A helical minibinder against prefoldin subunit beta

The site on prefoldin subunit beta poses a mixed chemical problem. Two helical segments present leucine and phenylalanine side chains, bordered by glutamates, polar amides and a loop. A binder must cover the nonpolar surface while compensating any polar groups that it removes from water.

Target sequence: MEKDAEKLLVQLQILNQQLQSILTQKQTLMLHITEIDQAVEEIKEGSGKVFSIIGPVLIEKDKKSIKKDLEERKEETELRIKTIEKHEKMLKDKIKEIQEKFAEMQPTLGTSE

Starting binder, 81 residues: PSPNFRALRELVSSGAIERPEGLRRAVRAAAELLRERGRFSDREARRYPRRGDRALAAGDERELRIFRLFLMILVILEELQ

Computed backbone of the complex, before any changes:
């Protein structure tokens, strides 16, 4: 019981830390998608010149080229999110397993005895 | 978040559960939280603190450690909800 509970706690601490890390990663990527969508909308609505930042340099580009680049970046970002979502599911399944083990411990802690 | 969870989390994170009074309070907060979540019946919510009180009175260090481990696990699981 004591040794089993210690093992569950350690596993849960690690899984919680891993889950929080990948959820933060996912939030950042989802923000990037929102920013890409906003940029595409601004290109459609704007009448000014558009520029790309390459390292320390700002380079003028045509709207069609920039839109294509943004759409490719969005696609790449969406693939990264899908990979993170697979990892998220795996971590959540492991956490659910721990929840079930913990629930089995609860009757001995709170009932019959 | 539930007031019982907030109390439990503070008692665990501050290390108060290492002392008898802190442990007693945390066990009661946990019992009420588990009742709120449908995980404890009314009977279980009454029995769990009594087991904690008996372990404290007996100086059963192994049982008290098990209580503390259970409370730490519960806090993390509630945070993940």
């Amino acid at each position: 019981m004591e040794k089993d509970a210690e093992k569950l706690l350690v596993q849960l601490q690690i899984l919680n830390q891993q889950l929080q890390s990948i959820l933060t990663q996912k939030q950042t990527l989802m923000l990037h998608i929102t920013e890409i969508d906003q940029a595409v909308e601004e290109i459609k609505e704007g009448s000014g010149k558009v520029f790309s930042i390459i390292g320390p340099v700002l380079i003028e580009k045509d709207k069609k080229s920039i839109k294509k680049d943004l759409e490719e970046r969005k696609e790449e970002t969406e693939l990264r999110i899908k990979t993170i979502e697979k990892h998220e599911k795996m971590l959540k399944d492991k956490i659910k397993e721990i929840q079930e083990k913990f629930a089995e411990m609860q009757p001995t802690l709170g009932t019959s005895e | 978040p539930s007031p019982n969870f907030r109390a439990l989390r503070e008692l665990v994170s501050s290390g108060a559960i290492e002392r008898p009074e802190g442990l007693r309070r945390a066990v009661r907060a946990a019992a009420e939280l588990l009742r709120e979540r449908g995980r404890f019946s009314d009977r279980e919510a009454r029995r769990y603190p009594r087991r904690g009180d008996r372990a404290l009175a007996a100086g059963d260090e192994r049982e008290l450690r098990i209580f503390r481990l259970f409370l730490m696990i519960l806090v993390i699981l509630e945070e993940l909800q």

All structures here are computed, and every effect on binding is a prediction drawn from them rather than a measurement. Each candidate introduces mutations into the best binder so far, called the incumbent, and is compared with it.

1. The first candidate changes Ile66 to Thr and Ile73 to Phe, both in binder helix 4. Ile66 rests against target Glu2, while Ile73 sits among target Ala5, Leu9, Leu12 and Phe102. The candidate ranks far lower, and the starting design remains the incumbent. No reliable bound arrangement emerges. The aromatic ring may crowd a space suited to isoleucine, although the loss of nonpolar surface at position 66 could also contribute.

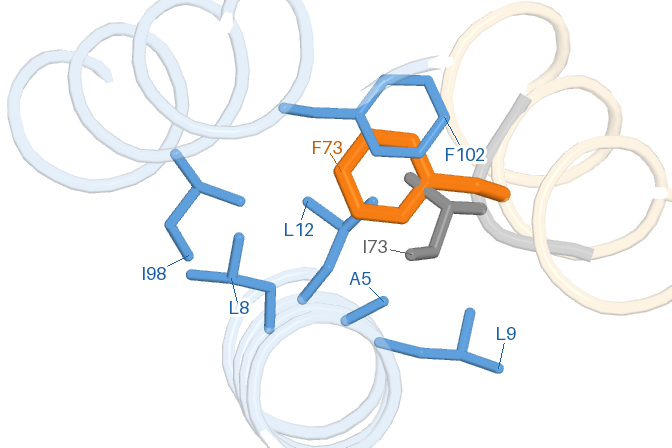
Ile73 to Phe, with the old side chain gray, the new one orange, and target residues including Ala5, Leu9, Leu12 and Phe102 blue. In every panel, a dashed line is a polar contact in that particular model; a bond that most other predictions lack is treated as absent in the text.

2. Arg65 to His alters a residue that forms salt bridges with target Glu2 and Glu6, and Leu74 to Val alters a neighbor of target Phe102. Computed binding goes down, so neither is kept. His65 hydrogen-bonds to both glutamates, and Val74 still meets Phe102. A mostly neutral histidine probably offers less electrostatic attraction, and valine may cover the ring less fully.

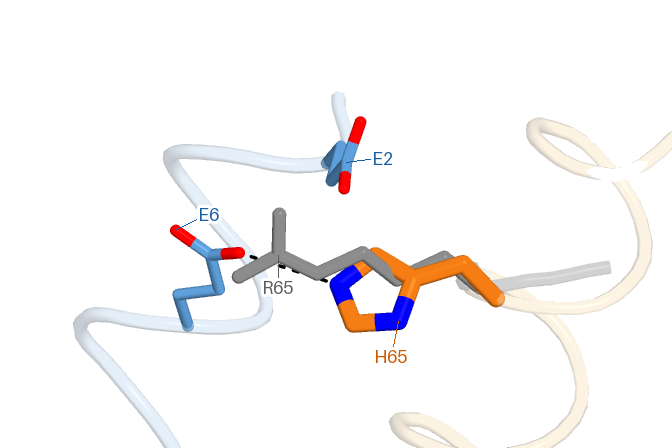
Arg65 to His beside target Glu2 and Glu6.

3. This candidate pairs Glu44 to Asp, in helix 3, with Ile76 to Val, in helix 4. Glu44 has no persistent partner, whereas Ile76 contacts target Leu12 and Asn16. The pair ranks lower and is dropped. Asp44 only grazes target Thr111, and Val76 keeps Leu12 but loses Asn16. The shorter reach of valine is a plausible cause, though it is not tested alone.

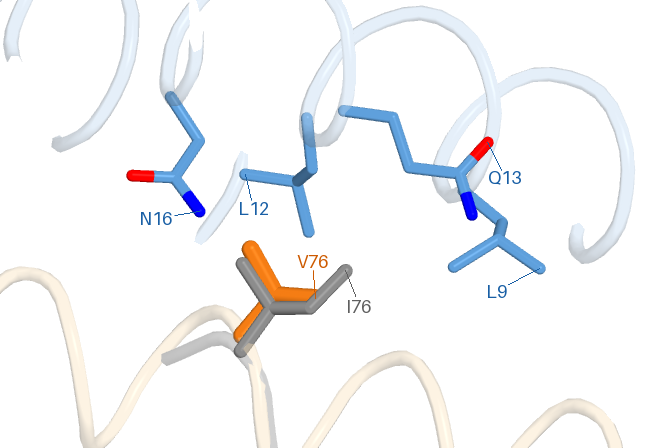
Ile76 to Val with target Leu9, Leu12, Gln13 and Asn16.

4. Glu44 to Leu and Arg51 to Asn both fall in helix 3. Glu44 makes no lasting contact, while Arg51 hydrogen-bonds to the backbone of target Thr108 and lies against Leu109. The ranking is essentially unchanged, and the incumbent stays. Leu44 finds no partner, and Asn51 merely brushes target Leu109, Gly110 and Ser112. The backbone hydrogen bond seems dispensable here, perhaps because water readily replaces it.

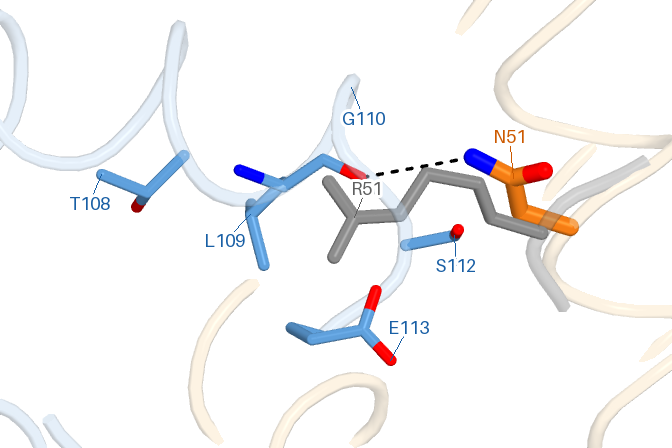
Arg51 to Asn near target Thr108, Leu109, Gly110 and Ser112.

5. Leu34 to Tyr, in helix 2, accompanies Glu79 to Arg, in helix 4. The original residues make glancing contact with target Gln106 and Asn16, respectively. Computed binding holds about level, and neither mutation is adopted. Tyr34 lies against Gln106 and hydrogen-bonds to it, while Arg79 has no stable partner. The new bond may do little more than repay the cost of dehydrating its polar groups.

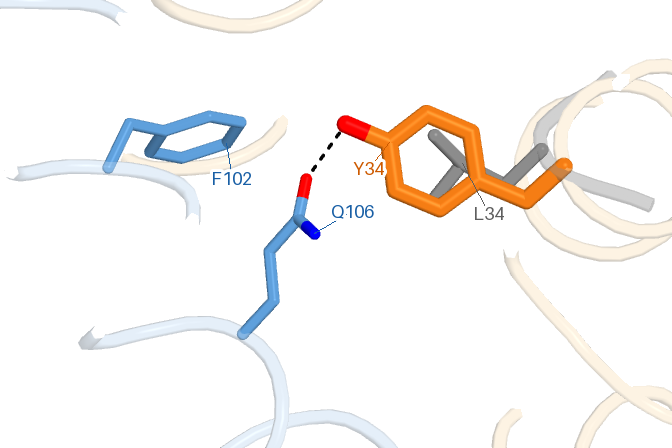
Leu34 to Tyr with target Phe102 and Gln106.

6. The mutations are Leu34 to Met, at the fringe of target Gln106, and Met72 to Lys, where helix 4 meets target Leu9. This candidate ranks alongside the incumbent without replacing it. Met34 remains marginal and Lys72 retains the Leu9 contact, while binder Arg65 loses its salt bridge to target Glu6. The methylene chain of lysine can probably stand in for methionine, leaving the charge in solvent.

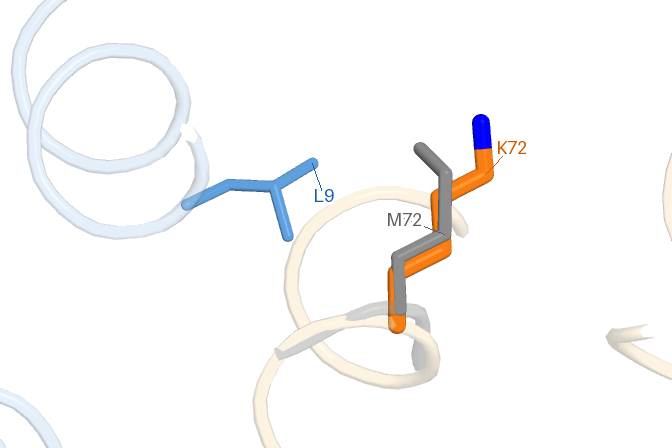
Met72 to Lys next to target Leu9.

7. Leu69 to Met and Leu80 to Pro both affect helix 4. Leu69 touches target Ala5 and Glu6, and Leu80 touches target Asn16 and Ile95. Computed binding goes down sharply, and both are discarded. Met69 shifts to target Glu2, Glu6 and Leu9, while Pro80 disengages. Proline lacks both the reach of leucine and the amide hydrogen used in a helix, making it the likelier cause, though methionine cannot be excluded.

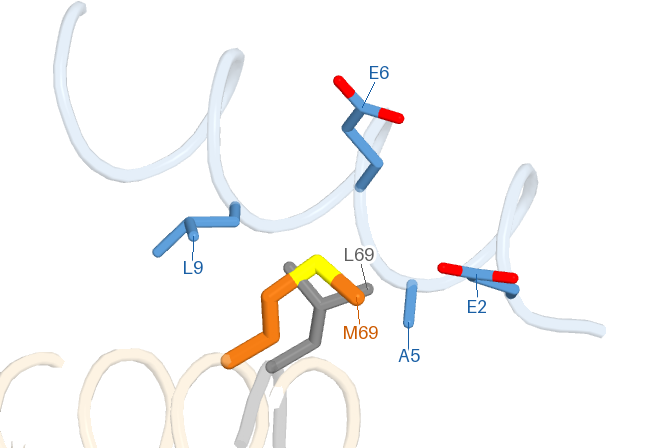
Leu69 to Met among target Glu2, Ala5, Glu6 and Leu9.

8. Arg39 to Thr changes a loop residue hydrogen-bonded to target Gln106, and Ile76 to Phe changes a neighbor of target Leu12 and Asn16. The result ranks far lower and is set aside. The binder cannot be placed with confidence, so no new contacts explain the drop. If phenylalanine is too bulky here and valine too short, position 76 has a narrow size preference, but both variants carry a second mutation.

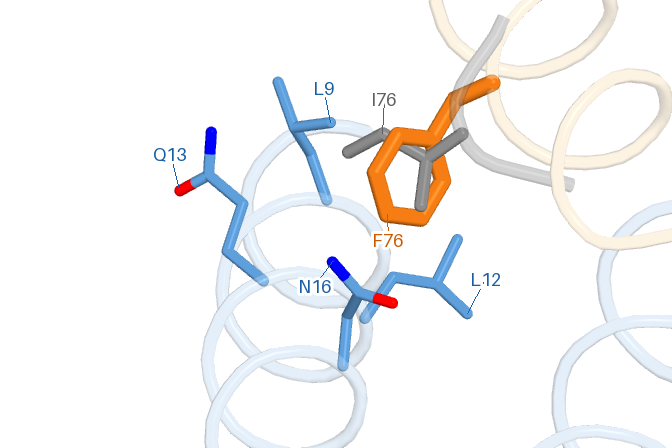
Ile76 to Phe with target Leu9, Leu12, Gln13 and Asn16.

9. Next, Arg65 to Pro is combined with Ile73 to Met. The arginine pairs with target Glu2 and Glu6, and the isoleucine contacts target Ala5, Leu9, Leu12 and Phe102. Computed binding goes down steeply, leaving the incumbent in place. The modelled complex is too uncertain to assign contacts. Proline probably disturbs helix 4 as well as removing a charge, and flexible methionine may fill the nonpolar patch less well.

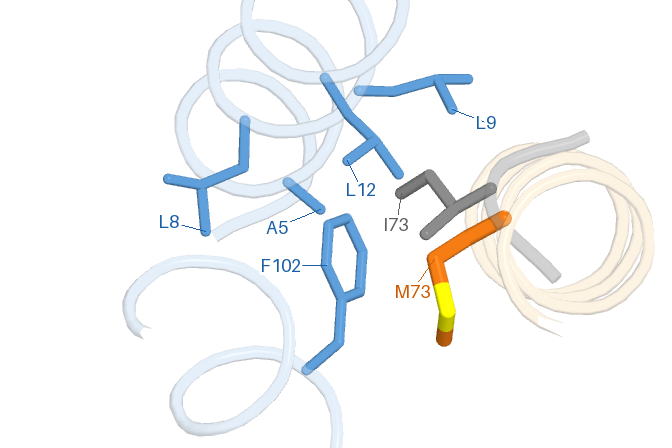
Ile73 to Met amid target Ala5, Leu8, Leu9, Leu12 and Phe102.

10. Leu34 to Gln modifies the light contact with target Gln106, while Ile73 to Leu moves a methyl branch within that same nonpolar patch. The candidate ranks much lower and is not retained. Gln34 hydrogen-bonds to Gln106. Leu73 keeps target Leu12 and Phe102 but exchanges Ala5 and Leu9 for Leu8, and binder Leu80 loses target Asn16. Every replacement of Ile73 accompanies a large drop, which suggests that its shape matters beyond hydrophobicity.

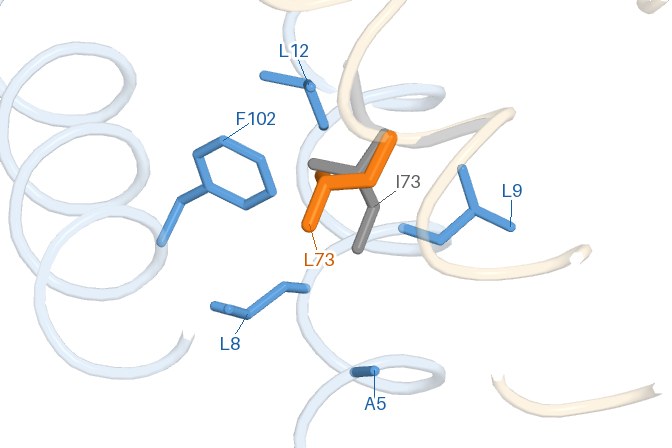
Ile73 to Leu with target Ala5, Leu8, Leu9, Leu12 and Phe102.

11. Arg65 to Glu reverses the charge facing target Glu2 and Glu6, and Phe70 to Met replaces a helix 4 ring lying against target Phe102, Gln106 and Leu109. Computed binding goes down by a wide margin, and the incumbent stands. Glu65 scarcely reaches Glu2, whereas Met70 contacts target Phe102, Met105 and Leu109. Repulsion between carboxylates is the most natural interpretation.

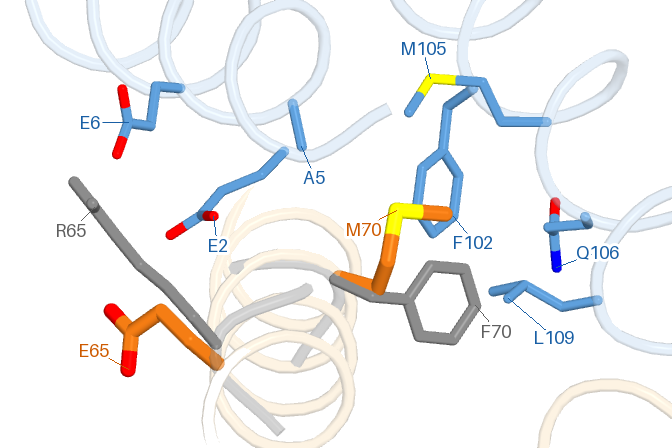
Arg65 to Glu and Phe70 to Met, with target Glu2, Glu6, Phe102, Met105 and Leu109.

12. Leu69 to Tyr is paired with Phe70 to Met. The leucine meets target Ala5 and Glu6, and the phenylalanine meets target Phe102, Gln106 and Leu109. This candidate ranks higher and becomes the incumbent, carrying both mutations forward. Tyr69 adds target Leu9 to the earlier contacts, and Met70 lies against Phe102, Met105 and Gln106. Binder Phe40 and Tyr48 now engage Gln106, the latter by a hydrogen bond, although some contacts lapse, including the salt bridge from binder Arg65 to Glu6. Broader coverage may explain the gain, which neither mutation can claim alone. The acceptance of Met70 also points to Glu65 as the main liability in candidate 11.

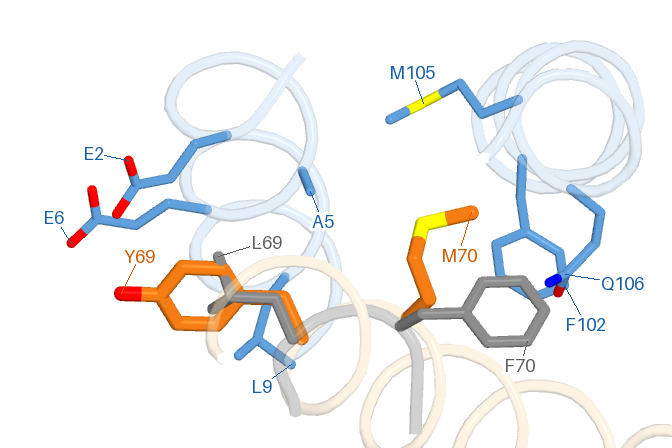
Leu69 to Tyr and Phe70 to Met, with target Ala5, Glu6, Leu9, Phe102, Met105 and Gln106.

13. The mutations here are Arg51 to Ile and Leu77 to Phe. Arg51 now touches target Leu109 and hydrogen-bonds to its backbone, while Leu77, in helix 4, sits between target Leu12, Gln99 and Phe102. The pair ranks far lower and is rejected. No dependable model of the complex results. Since position 51 tolerates asparagine in candidate 4, crowding by Phe77 seems likelier, although isoleucine could carry its own cost.

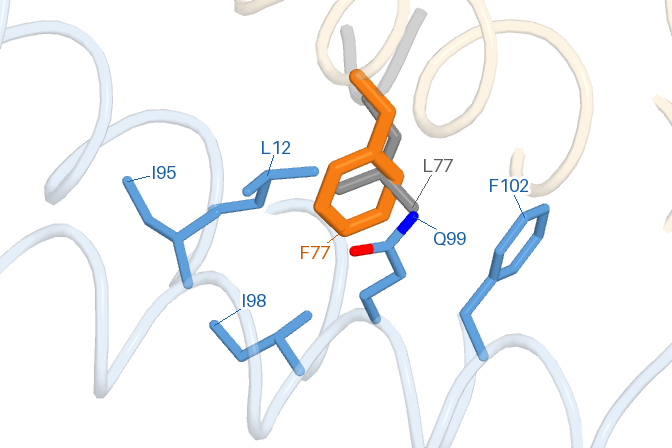
Leu77 to Phe among target Leu12, Ile95, Gln99 and Phe102.

14. Leu34 to Gln is combined with Leu56 to Ile. In the incumbent, Leu34 rests on target Gln106, and Leu56, in helix 3, has no regular target contact. Computed binding goes up, and both mutations pass into a new incumbent. Gln34 keeps the Gln106 contact and adds a hydrogen bond, as binder Tyr48 gives up its own. Ile56 stays off the interface, while binder Arg51 gains target Thr111 and binder Met70 gains target Leu109. Amide pairing may help, but an indirect effect of Ile56 is also possible. The result further implicates Leu73 in candidate 10.

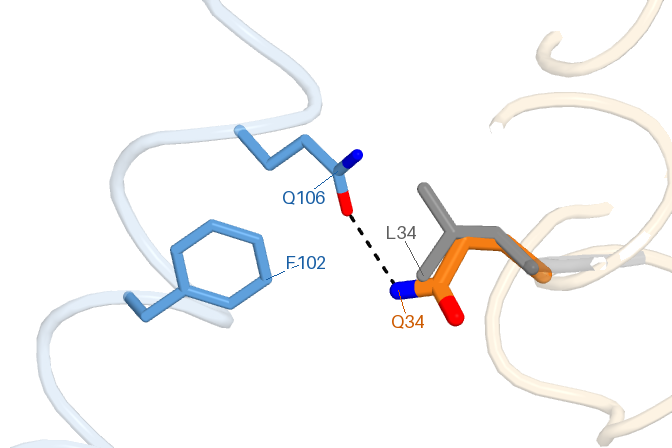
Leu34 to Gln beside target Phe102 and Gln106.

15. Tyr69 to Phe removes a hydroxyl from the ring covering target Ala5, Glu6 and Leu9, and Met72 to Ser shortens another neighbor of Leu9. The candidate ranks far below the incumbent, which is retained. Its position on the target is uncertain. Serine may leave Leu9 uncovered where methionine and lysine both reach it, but the missing tyrosine hydroxyl could matter too.

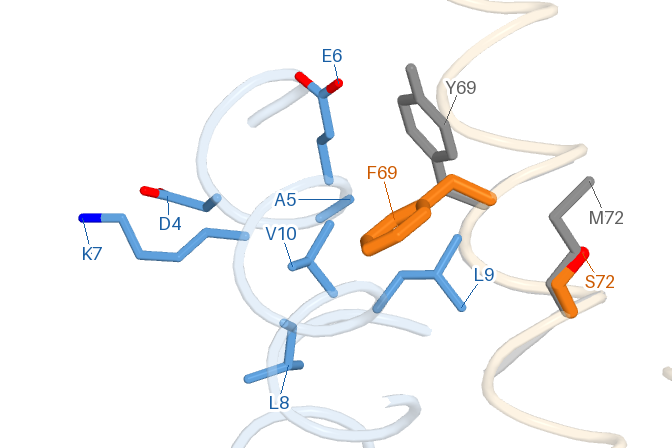
Tyr69 to Phe and Met72 to Ser, superimposed on the earlier design's pose, with target Ala5, Glu6 and Leu9.

16. Arg51 to Lys accompanies Arg62 to Pro. Arg51 hydrogen-bonds to the backbone of target Pro107 and Leu109 and touches Gly110 and Thr111, while Arg62, in helix 4, forms a salt bridge with target Glu2. Computed binding hardly moves, so the incumbent remains. Lys51 preserves these contacts except Thr111, Pro62 only skims Glu2, and binder Met70 loses Leu109. Proline may be tolerated because it lies early in the helix, with binder Arg65 still available to Glu2.

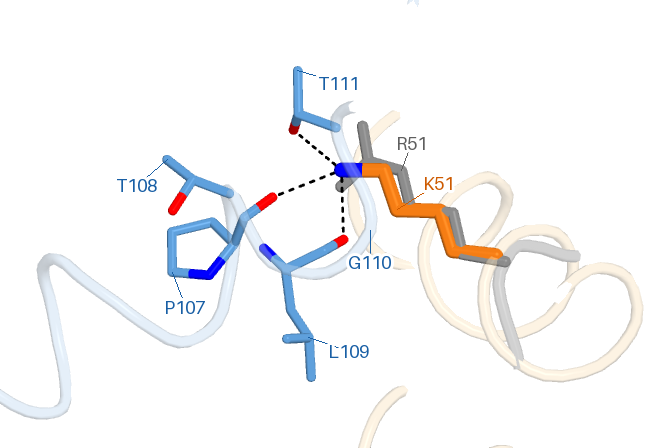
Arg51 to Lys along target Pro107, Thr108, Leu109, Gly110 and Thr111.

The best design overall is candidate 14, which carries Leu34 to Gln, Leu56 to Ile, Leu69 to Tyr and Phe70 to Met. It ranks far higher than the starting binder, and its interface is predicted with confidence.

Final sequence: PSPNFRALRELVSSGAIERPEGLRRAVRAAAELQRERGRFSDREARRYPRRGDRAIAAGDERELRIFRYMLMILVILEELQ

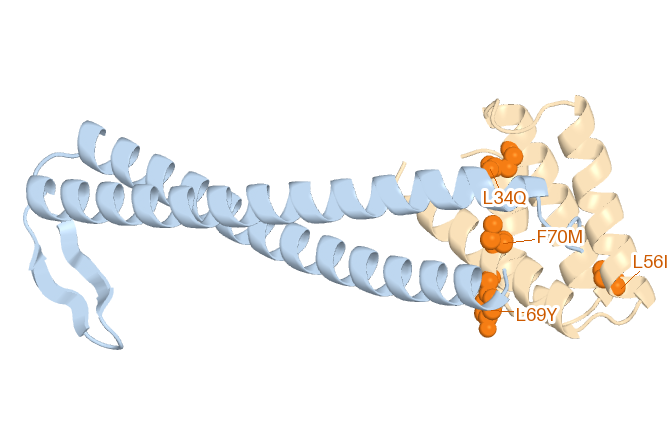
The final complex, with the target pale blue, the binder pale orange, and side chains that differ from the start as orange spheres.

The predictions favor a binder whose helix 4 presents a closely fitted nonpolar face. At its center, binder Ile73 meets target Leu8, Leu9, Leu12 and Phe102, supported by the medium-sized aliphatic chains of binder Leu74, Ile76, Leu77 and Leu80. The preferred combination alongside them is Tyr69, spanning target Ala5, Glu6 and Leu9, and flexible Met70, reaching target Phe102, Met105, Gln106 and Leu109. Binder position 72 appears to need a chain long enough to reach Leu9.

At the rim, the models favor arginine at binder position 65, facing the target's glutamates, and glutamine at 34, adopted together with Ile56, facing target Gln106. Binder positions 51 and 62 are more permissive, and an added hydrogen bond does not ensure a higher rank. Because the mutations come in pairs, the cautions remain inferences: the predictions disfavor replacing Ile73, placing aromatic rings at 76 or 77, shortening the side chains at 72, 74 or 76, putting negative charge at 65, and introducing proline at 65 or 80.